# A nanobody on the helices of a YlxR domain

Let's begin with the surface our binder covers. The target is a YlxR domain-containing protein from Chloroflexota, and the patch is mostly helical, lined with glutamates, arginines and glutamines, with some leucine among them. A loop near the end of the chain brings a phenylalanine alongside.

Here is the target: MVKTQIPRPRHIPQRTCVACGGKKPKRELVRIIRTASGAAEVDPTGKRSGRGAYFCKAQACWESGLRRDRLEHVLRTKIGPENRQHLLEYGGGFTDGREREFEGAEGEAR

And here is the starting binder, a nanobody of 113 residues: QVQLQESGGGLVQAGGSLRLSCAASGNISSLYIMGWYRQAPGKEREFVAAITYFGTTNYADSVKGRFTISRDNAKNTVYLQMNSLKPEDTAVYYCASPRRKYWGQGTQVTVSS

Numbering runs sequentially along each chain, without an antibody scheme. Every structure and effect here is computed, and no experiment confirms them. We compare each mutant with the baseline, meaning the best design so far.

## CDR1 and CDR2 around the target's E63

We start with T56S, in the binder's CDR2 loop, where threonine both hydrogen-bonds to and rests against the target's E63 and R67. Should this swap be adopted, the target is expected to be held more weakly.

Serine keeps both bonds but loses the packing against R67, and the binder's T57 and N58 lose their bonds to the target's R84. Threonine's methyl group probably helps seat this stretch, so we keep the baseline.

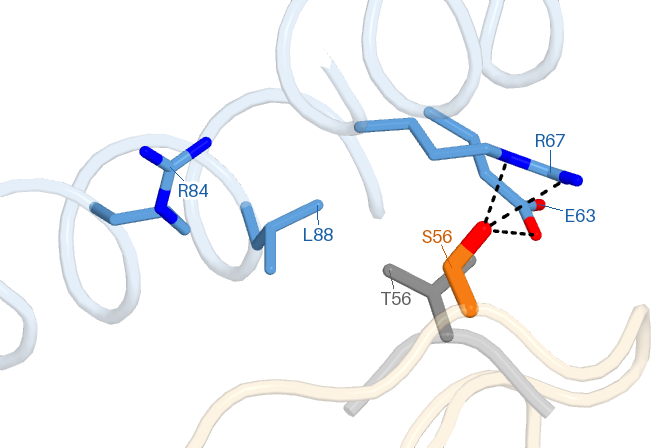
T56S beside target E63, R67, R84 and L88, with the old side chain gray, the new one orange and target residues blue. In every panel, a dashed line is a polar contact in that particular model; only those that persist from model to model count as bonds in the text.

Now take Y32L, Y53L, Y59I and R100H together. In CDR1, the binder's Y32 lies against the target's Q59, E63 and G92 and hydrogen-bonds to E63. In CDR2, Y53 rests on the target's F102 and Y59 grazes its P81, while R100 in CDR3 has no lasting partner. In silico, this mutant's affinity declines relative to the baseline.

The binder shifts. L32 only brushes Q59 and G92, L53 loses contact, I59 still grazes P81, and H100 just reaches the target's R110. Losing the aromatic contacts may be costly, but we cannot single out one swap.

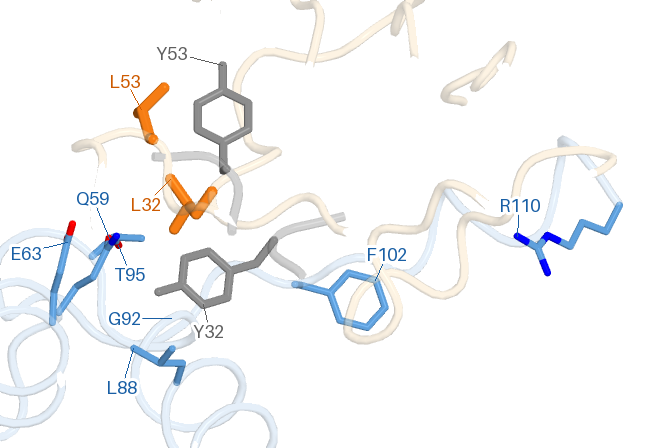
Y32L and Y53L, with target residues including Q59, E63, G92 and F102.

What about Y32P alone, replacing that same tyrosine against the target's Q59, E63 and G92? The thing to know about this swap is that it leaves the predicted binding about where it was.

Proline touches G92, and in a shifted pose the binder's F54 meets the target's Q59 while N58 meets the target's L88. These contacts may make up for the missing tyrosine. A tie leaves our baseline in place.

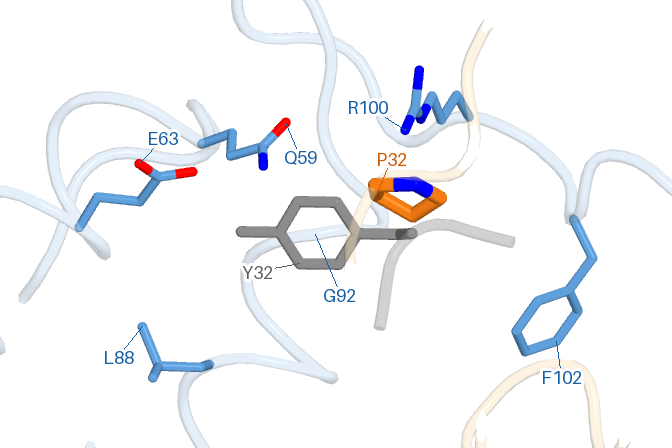
Y32P near target Q59, E63, L88 and G92.

Y32N puts a small amide in place of the ring and its bond to the target's E63. Applied to this binder, it is predicted to be detrimental to binding.

Asparagine bonds to the backbone of the target's G92. The pose moves, and F54 and N58 gain the same contacts as with proline, but this time the binder's I33 comes off the target's L88. That hydrophobic loss may separate the two outcomes.

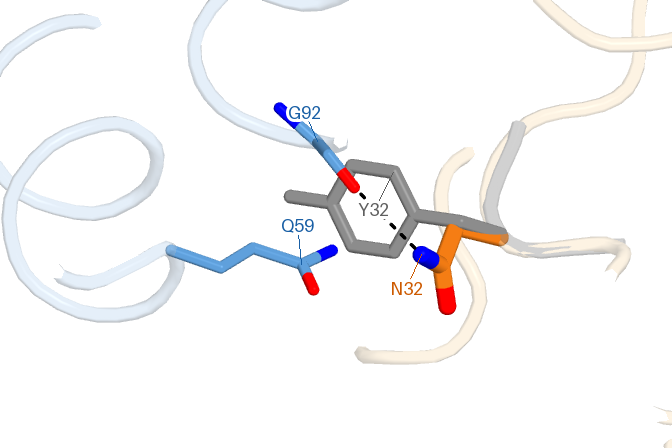
Y32N with target Q59 and G92, the old binder laid onto the new pose.

Y32F removes only the hydroxyl from the tyrosine that bonds to the target's E63. This mutant gives a loss in predicted affinity.

The ring still lies against the target's Q59, E63 and G92, but the hydrogen bond is gone and the binder shifts. I infer that a ring here benefits from a polar anchor, although proline manages without either.

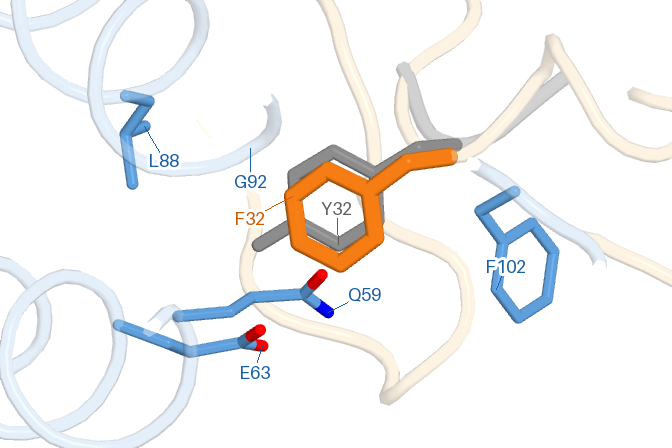
Y32F among target Q59, E63, L88, G92 and F102.

Nearby in CDR1, S30W enlarges a serine that touches the target's F102. In this mutant, predicted binding is roughly preserved.

Tryptophan reaches the target's R98 as well as F102, and the pose adjusts. Extra contact with this possibly mobile loop seems to buy little, and the serine stays.

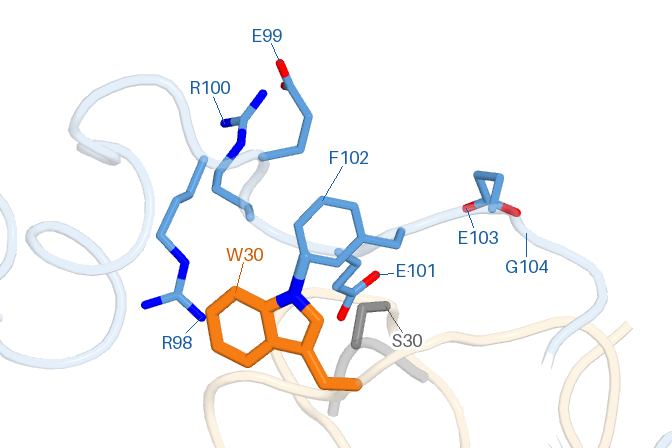
S30W beside the target stretch from R98 to G104.

## The loops over the target's helices

Consider N58D in CDR2. The asparagine hydrogen-bonds to the target's R84, Q85 and P81 backbone, and also leans on R84. Should we adopt it, the target is predicted to be held far more weakly.

No reliable pose emerges, so we have only chemistry to go on. Asparagine can donate a hydrogen bond to a backbone carbonyl, such as that of P81, and aspartate ordinarily cannot. Placing a charge there probably adds to the cost.

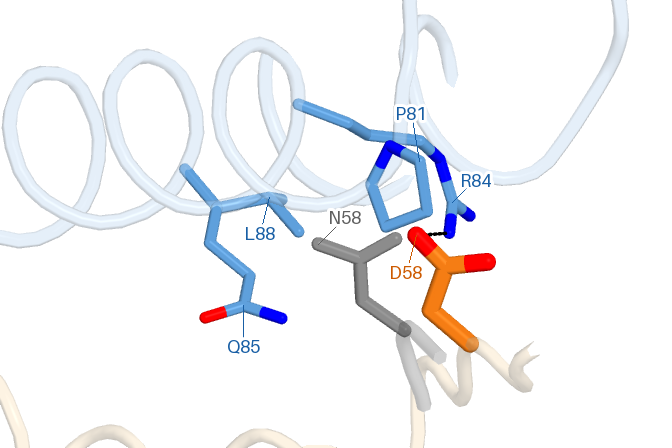
N58D with target P81, R84, Q85 and L88.

T52S trims another CDR2 threonine, one that presses against the target's E63 and hydrogen-bonds to it. In silico, affinity falls far below the baseline.

Serine keeps the bond but loses the packing, and the backbone of the binder's T57 lets go of the target's R84. The methyl may brace the loop, though these modest changes hardly explain so large a drop.

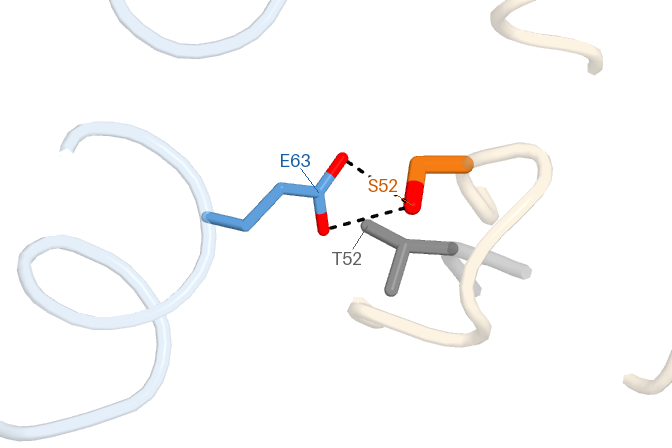
T52S beside target E63.

Back at position 56, T56Q puts a longer amide where threonine meets the target's E63 and R67. What you should know about this swap is that it strengthens the modelled interaction.

Glutamine bonds to the backbones of E63 and R67 and to the side chains of the target's E63 and R84, while lying against R67 and L88. Its reach apparently lets it tie the two helical stretches together. We carry T56Q into the baseline.

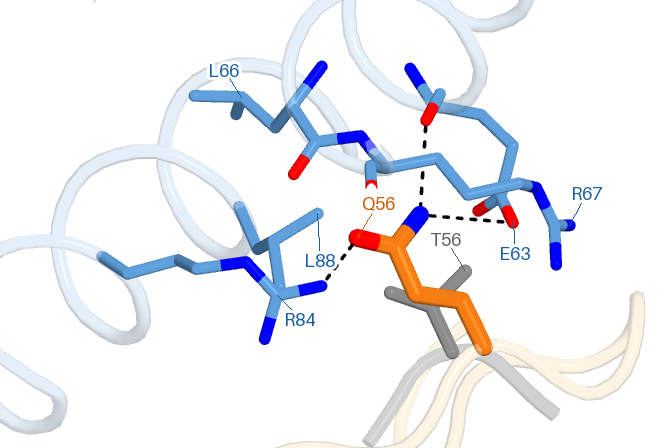
T56Q among target E63, L66, R67, R84 and L88.

Over in CDR3, K101N replaces a lysine that has no stable contact with the target. Applied to our baseline, it is predicted to be neutral for binding.

Asparagine finds no partner either, which probably explains the tie, although the binder's R99 stops leaning on the target's E89. We leave this swap behind.

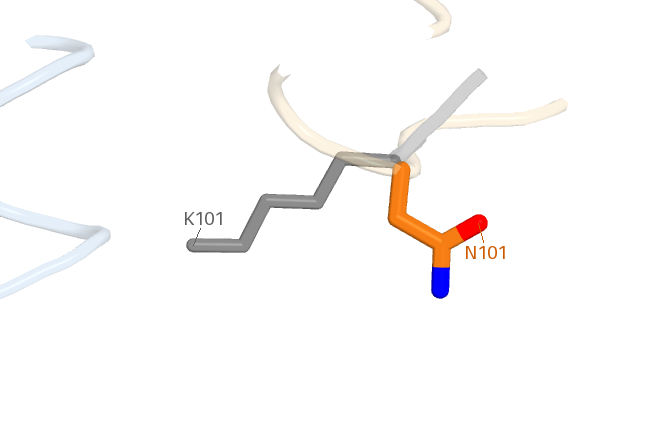
K101N, the old binder laid onto the new pose, with no target residue close enough to draw.

Q56D puts a shorter, acidic side chain in place of the glutamine spanning the target's E63, R67, R84 and L88. For this mutant, the prediction is a large loss of affinity.

Its placement on the target is too uncertain to read contacts from. Aspartate lacks glutamine's reach and hydrogen-bond donor, and would plausibly repel E63 despite the arginines nearby.

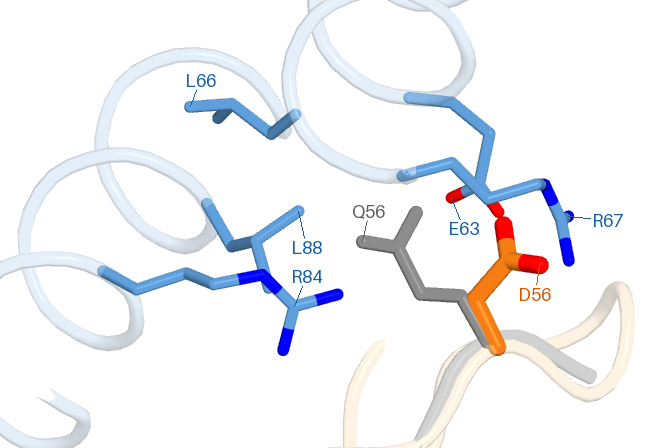
Q56D laid onto the earlier design's pose, with target E63, L66, R67, R84 and L88.

F54L exchanges a CDR2 ring, resting on the target's E63, for a branched hydrophobic side chain. Here computed binding is essentially preserved.

Leucine rests on E63 too, and the binder's R99 picks up the target's F102. A nonpolar side chain seems able to do this job without being aromatic. The baseline keeps F54.

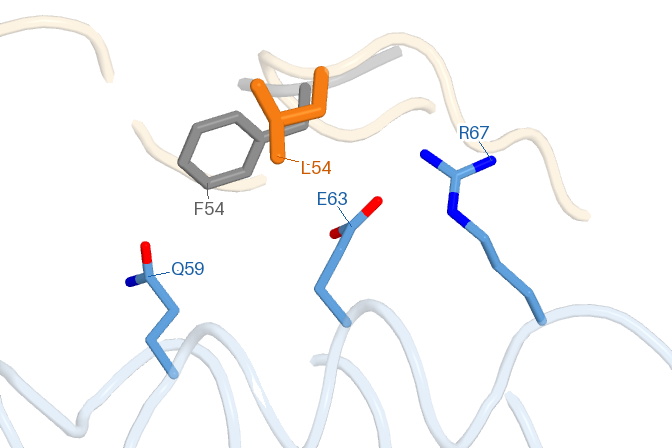
F54L near target Q59, E63 and R67.

## The target's tail and the neighboring helices

Now S30R, in CDR1. In the current baseline, this serine no longer has a consistent target contact. With this swap adopted, we expect the target to be held more tightly.

Arginine lies against the target's F102, and its backbone bonds to that of E103. Elsewhere the binder's Y32 gains a backbone bond to E103, while N58 and P98 settle against the target's P81 and E89, respectively. A long, positive side chain may suit this acidic tail, though it forms no salt bridge. S30R joins the baseline.

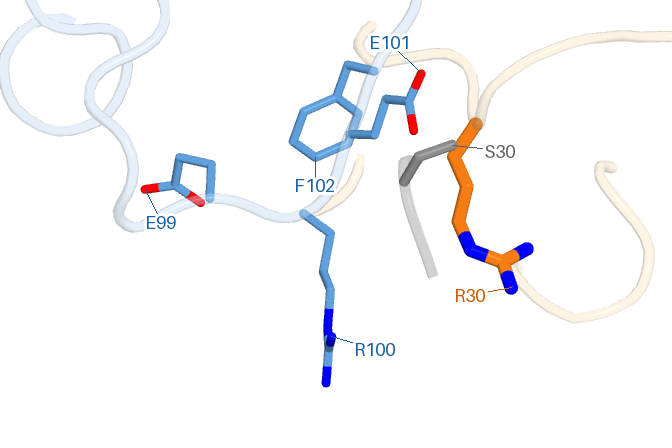
S30R beside target E99, R100, E101 and F102.

F54Y adds a hydroxyl to the ring that now touches the target's E63 and F102. In silico, this mutant's affinity drops steeply relative to the baseline.

The binder moves, and Y54 ends up against the target's E41, hydrogen-bonded to H86. The binder's R30 and Y32 both leave F102. Since leucine was tolerated on the earlier baseline, the likely trouble is accommodating the hydroxyl at the original site.

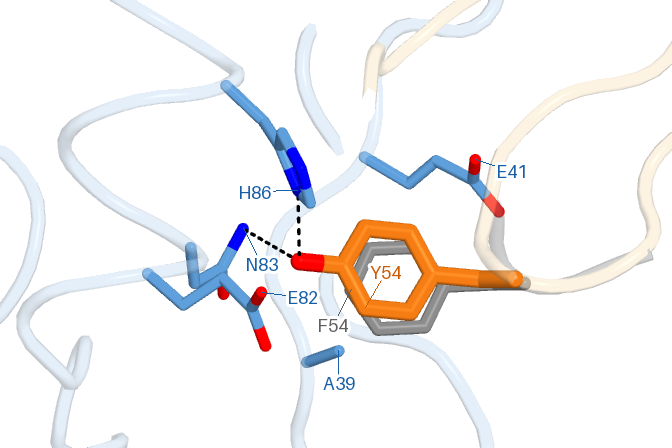
F54Y with target residues including E41 and H86, the old binder laid onto the new pose.

With Y32E, we replace a tyrosine that now touches the target's Q59, G92 and F102, bonds to E63 and makes a backbone bond to E103. On this binder, the swap is predicted to be severely detrimental.

Glutamate merely skims the target's G92 and G93. The pose changes, and the binder's R30, Y53 and F54 all lose F102. Repulsion from E63 probably compounds the loss of the tyrosine's contacts.

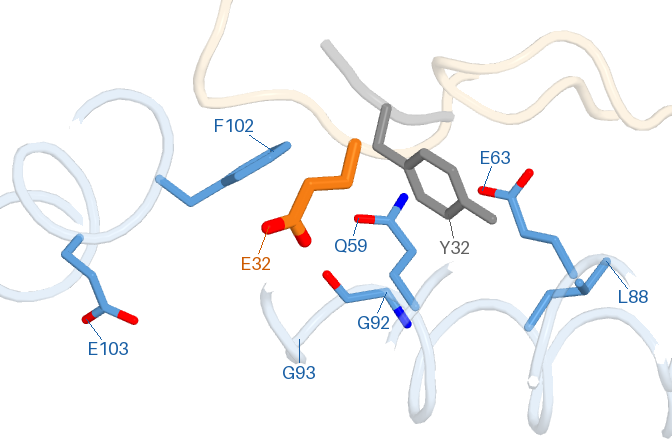
Y32E near target Q59, E63, G92, G93 and F102.

The next mutant combines G55Q in CDR2 with P98G, R99Q and K101R in CDR3. G55 grazes the target's R67, P98 rests on its E89, and K101 has no regular partner. R99 lies against the target's E89 and G92, bonds to the backbones of E89 and G104, and forms a salt bridge with E103. Together, these swaps give a gain in predicted affinity.

Q55 and R101 make no lasting contact, G98 brushes E103, and Q99 rests on E89. The new contacts lie elsewhere: the binder's Y37 bonds to E89, F47 meets the target's E82, and the F54 backbone bonds to R67. Meanwhile R30, Y32 and Y53 release the target's F102. Perhaps a more flexible CDR3 lets the framework settle onto the helices, but no single swap can take the credit. All four enter the baseline.

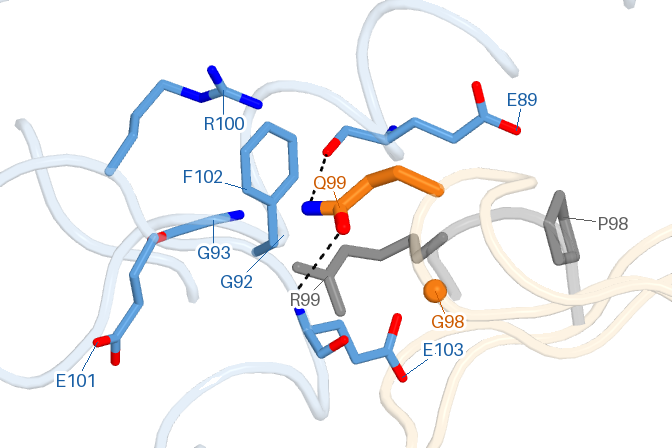
R99Q and P98G, with target residues including E89, G92 and E103.

Y32T puts a short, branched side chain where tyrosine touches the target's Q59 and G92 and bonds to E63. The thing to know here is that it greatly weakens the predicted interaction.

Threonine makes no sustained contact, the binder's F54 loses its backbone bond to the target's R67, and Q56 comes off the target's L88. A hydroxyl on so short a side chain apparently cannot reach E63.

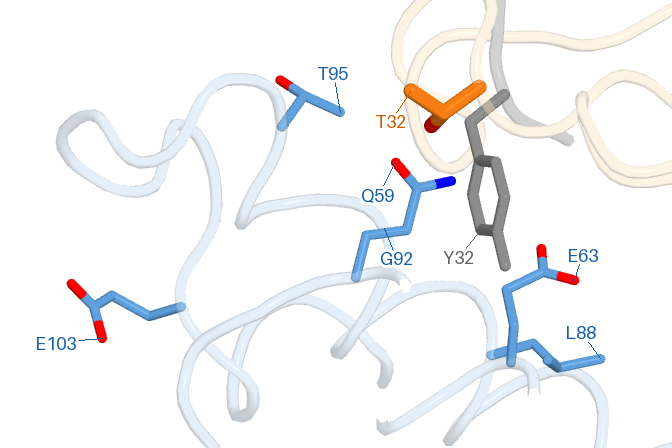
Y32T near target Q59, E63, L88 and G92.

S29H changes a CDR1 serine with no settled target contact. In this mutant, modelled binding is about the same.

Histidine lies against the target's F102 and E103. As with S30W, simply adding contact with the tail seems insufficient, and we keep the serine.

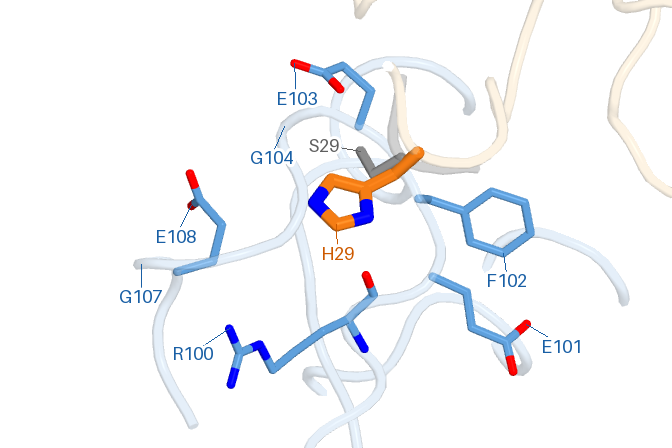
S29H beside target residues including E101, F102 and E103.

Now combine S29D, R30Y and I33V in CDR1 with Q56S in CDR2. S29 has no steady partner, R30 only brushes the target's Q59, E103 and R110, and I33 rests on its L88 and E89. Q56 spans the target's E63, R67, R84 and L88. Should these swaps be adopted, the predicted hold is far weaker.

D29 grazes the target's T95, Y30 finds no stable contact, V33 just reaches Q85 and L88, and S56 retains only E63. Shortening positions 33 and 56 plausibly loosens the grip on the helices, in line with T56S, but we cannot divide the blame.

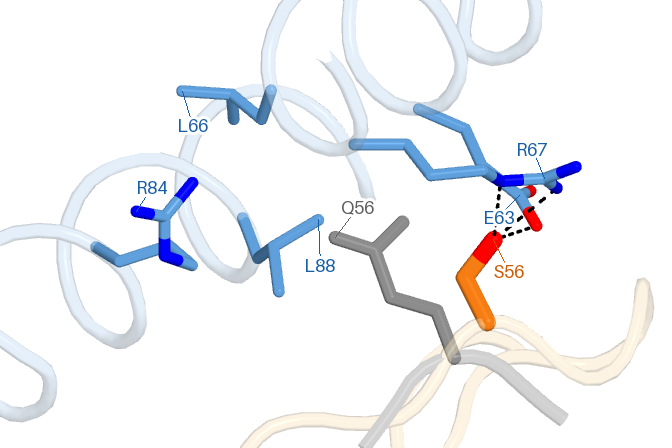
Q56S among target E63, L66, R67, R84 and L88.

## The whole interface

Our best design carries S30R, G55Q, T56Q, P98G, R99Q and K101R. It is predicted to bind far better than the starting nanobody, and its interface is modelled with confidence.

Here is its sequence: QVQLQESGGGLVQAGGSLRLSCAASGNISRLYIMGWYRQAPGKEREFVAAITYFQQTNYADSVKGRFTISRDNAKNTVYLQMNSLKPEDTAVYYCASGQRRYWGQGTQVTVSS

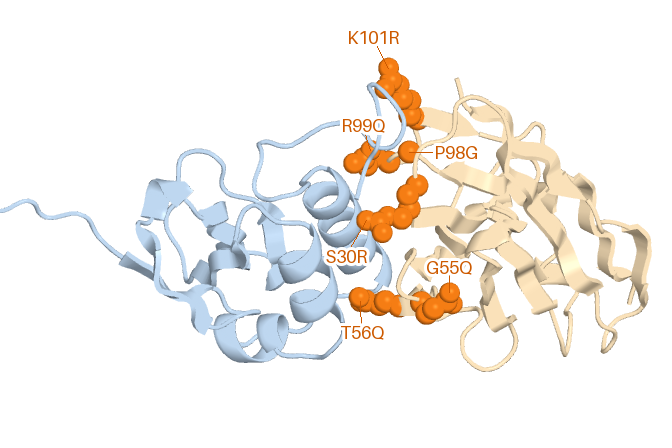
The final complex, with the target pale blue, the binder pale orange and side chains that differ from the start as orange spheres.

So what does this target want? The predictions favor neutral, polar side chains that hydrogen-bond and pack at once. The binder's Y32, T52 and Q56 surround the target's E63. Q56 also reaches the target's R67, R84 and L88, while N58 holds its P81, R84 and Q85.

Around that center, the binder's I33, F47 and F54 supply nonpolar packing, with leucine a tolerated alternative at 54, and its Y37, Q99 and R100 meet the target's E89, the last through a salt bridge. Arginine is favored over serine at 30 where that swap is tested alone, although its tail contacts later fade.

The predictions argue against acids at binder positions 32, 56 and 58, serine at 52 or 56, and tyrosine at 54. At 32 they favor keeping tyrosine, which only proline matches among the replacements tried. Above all, they favor a close fit to the helices over extra bulk against the tail.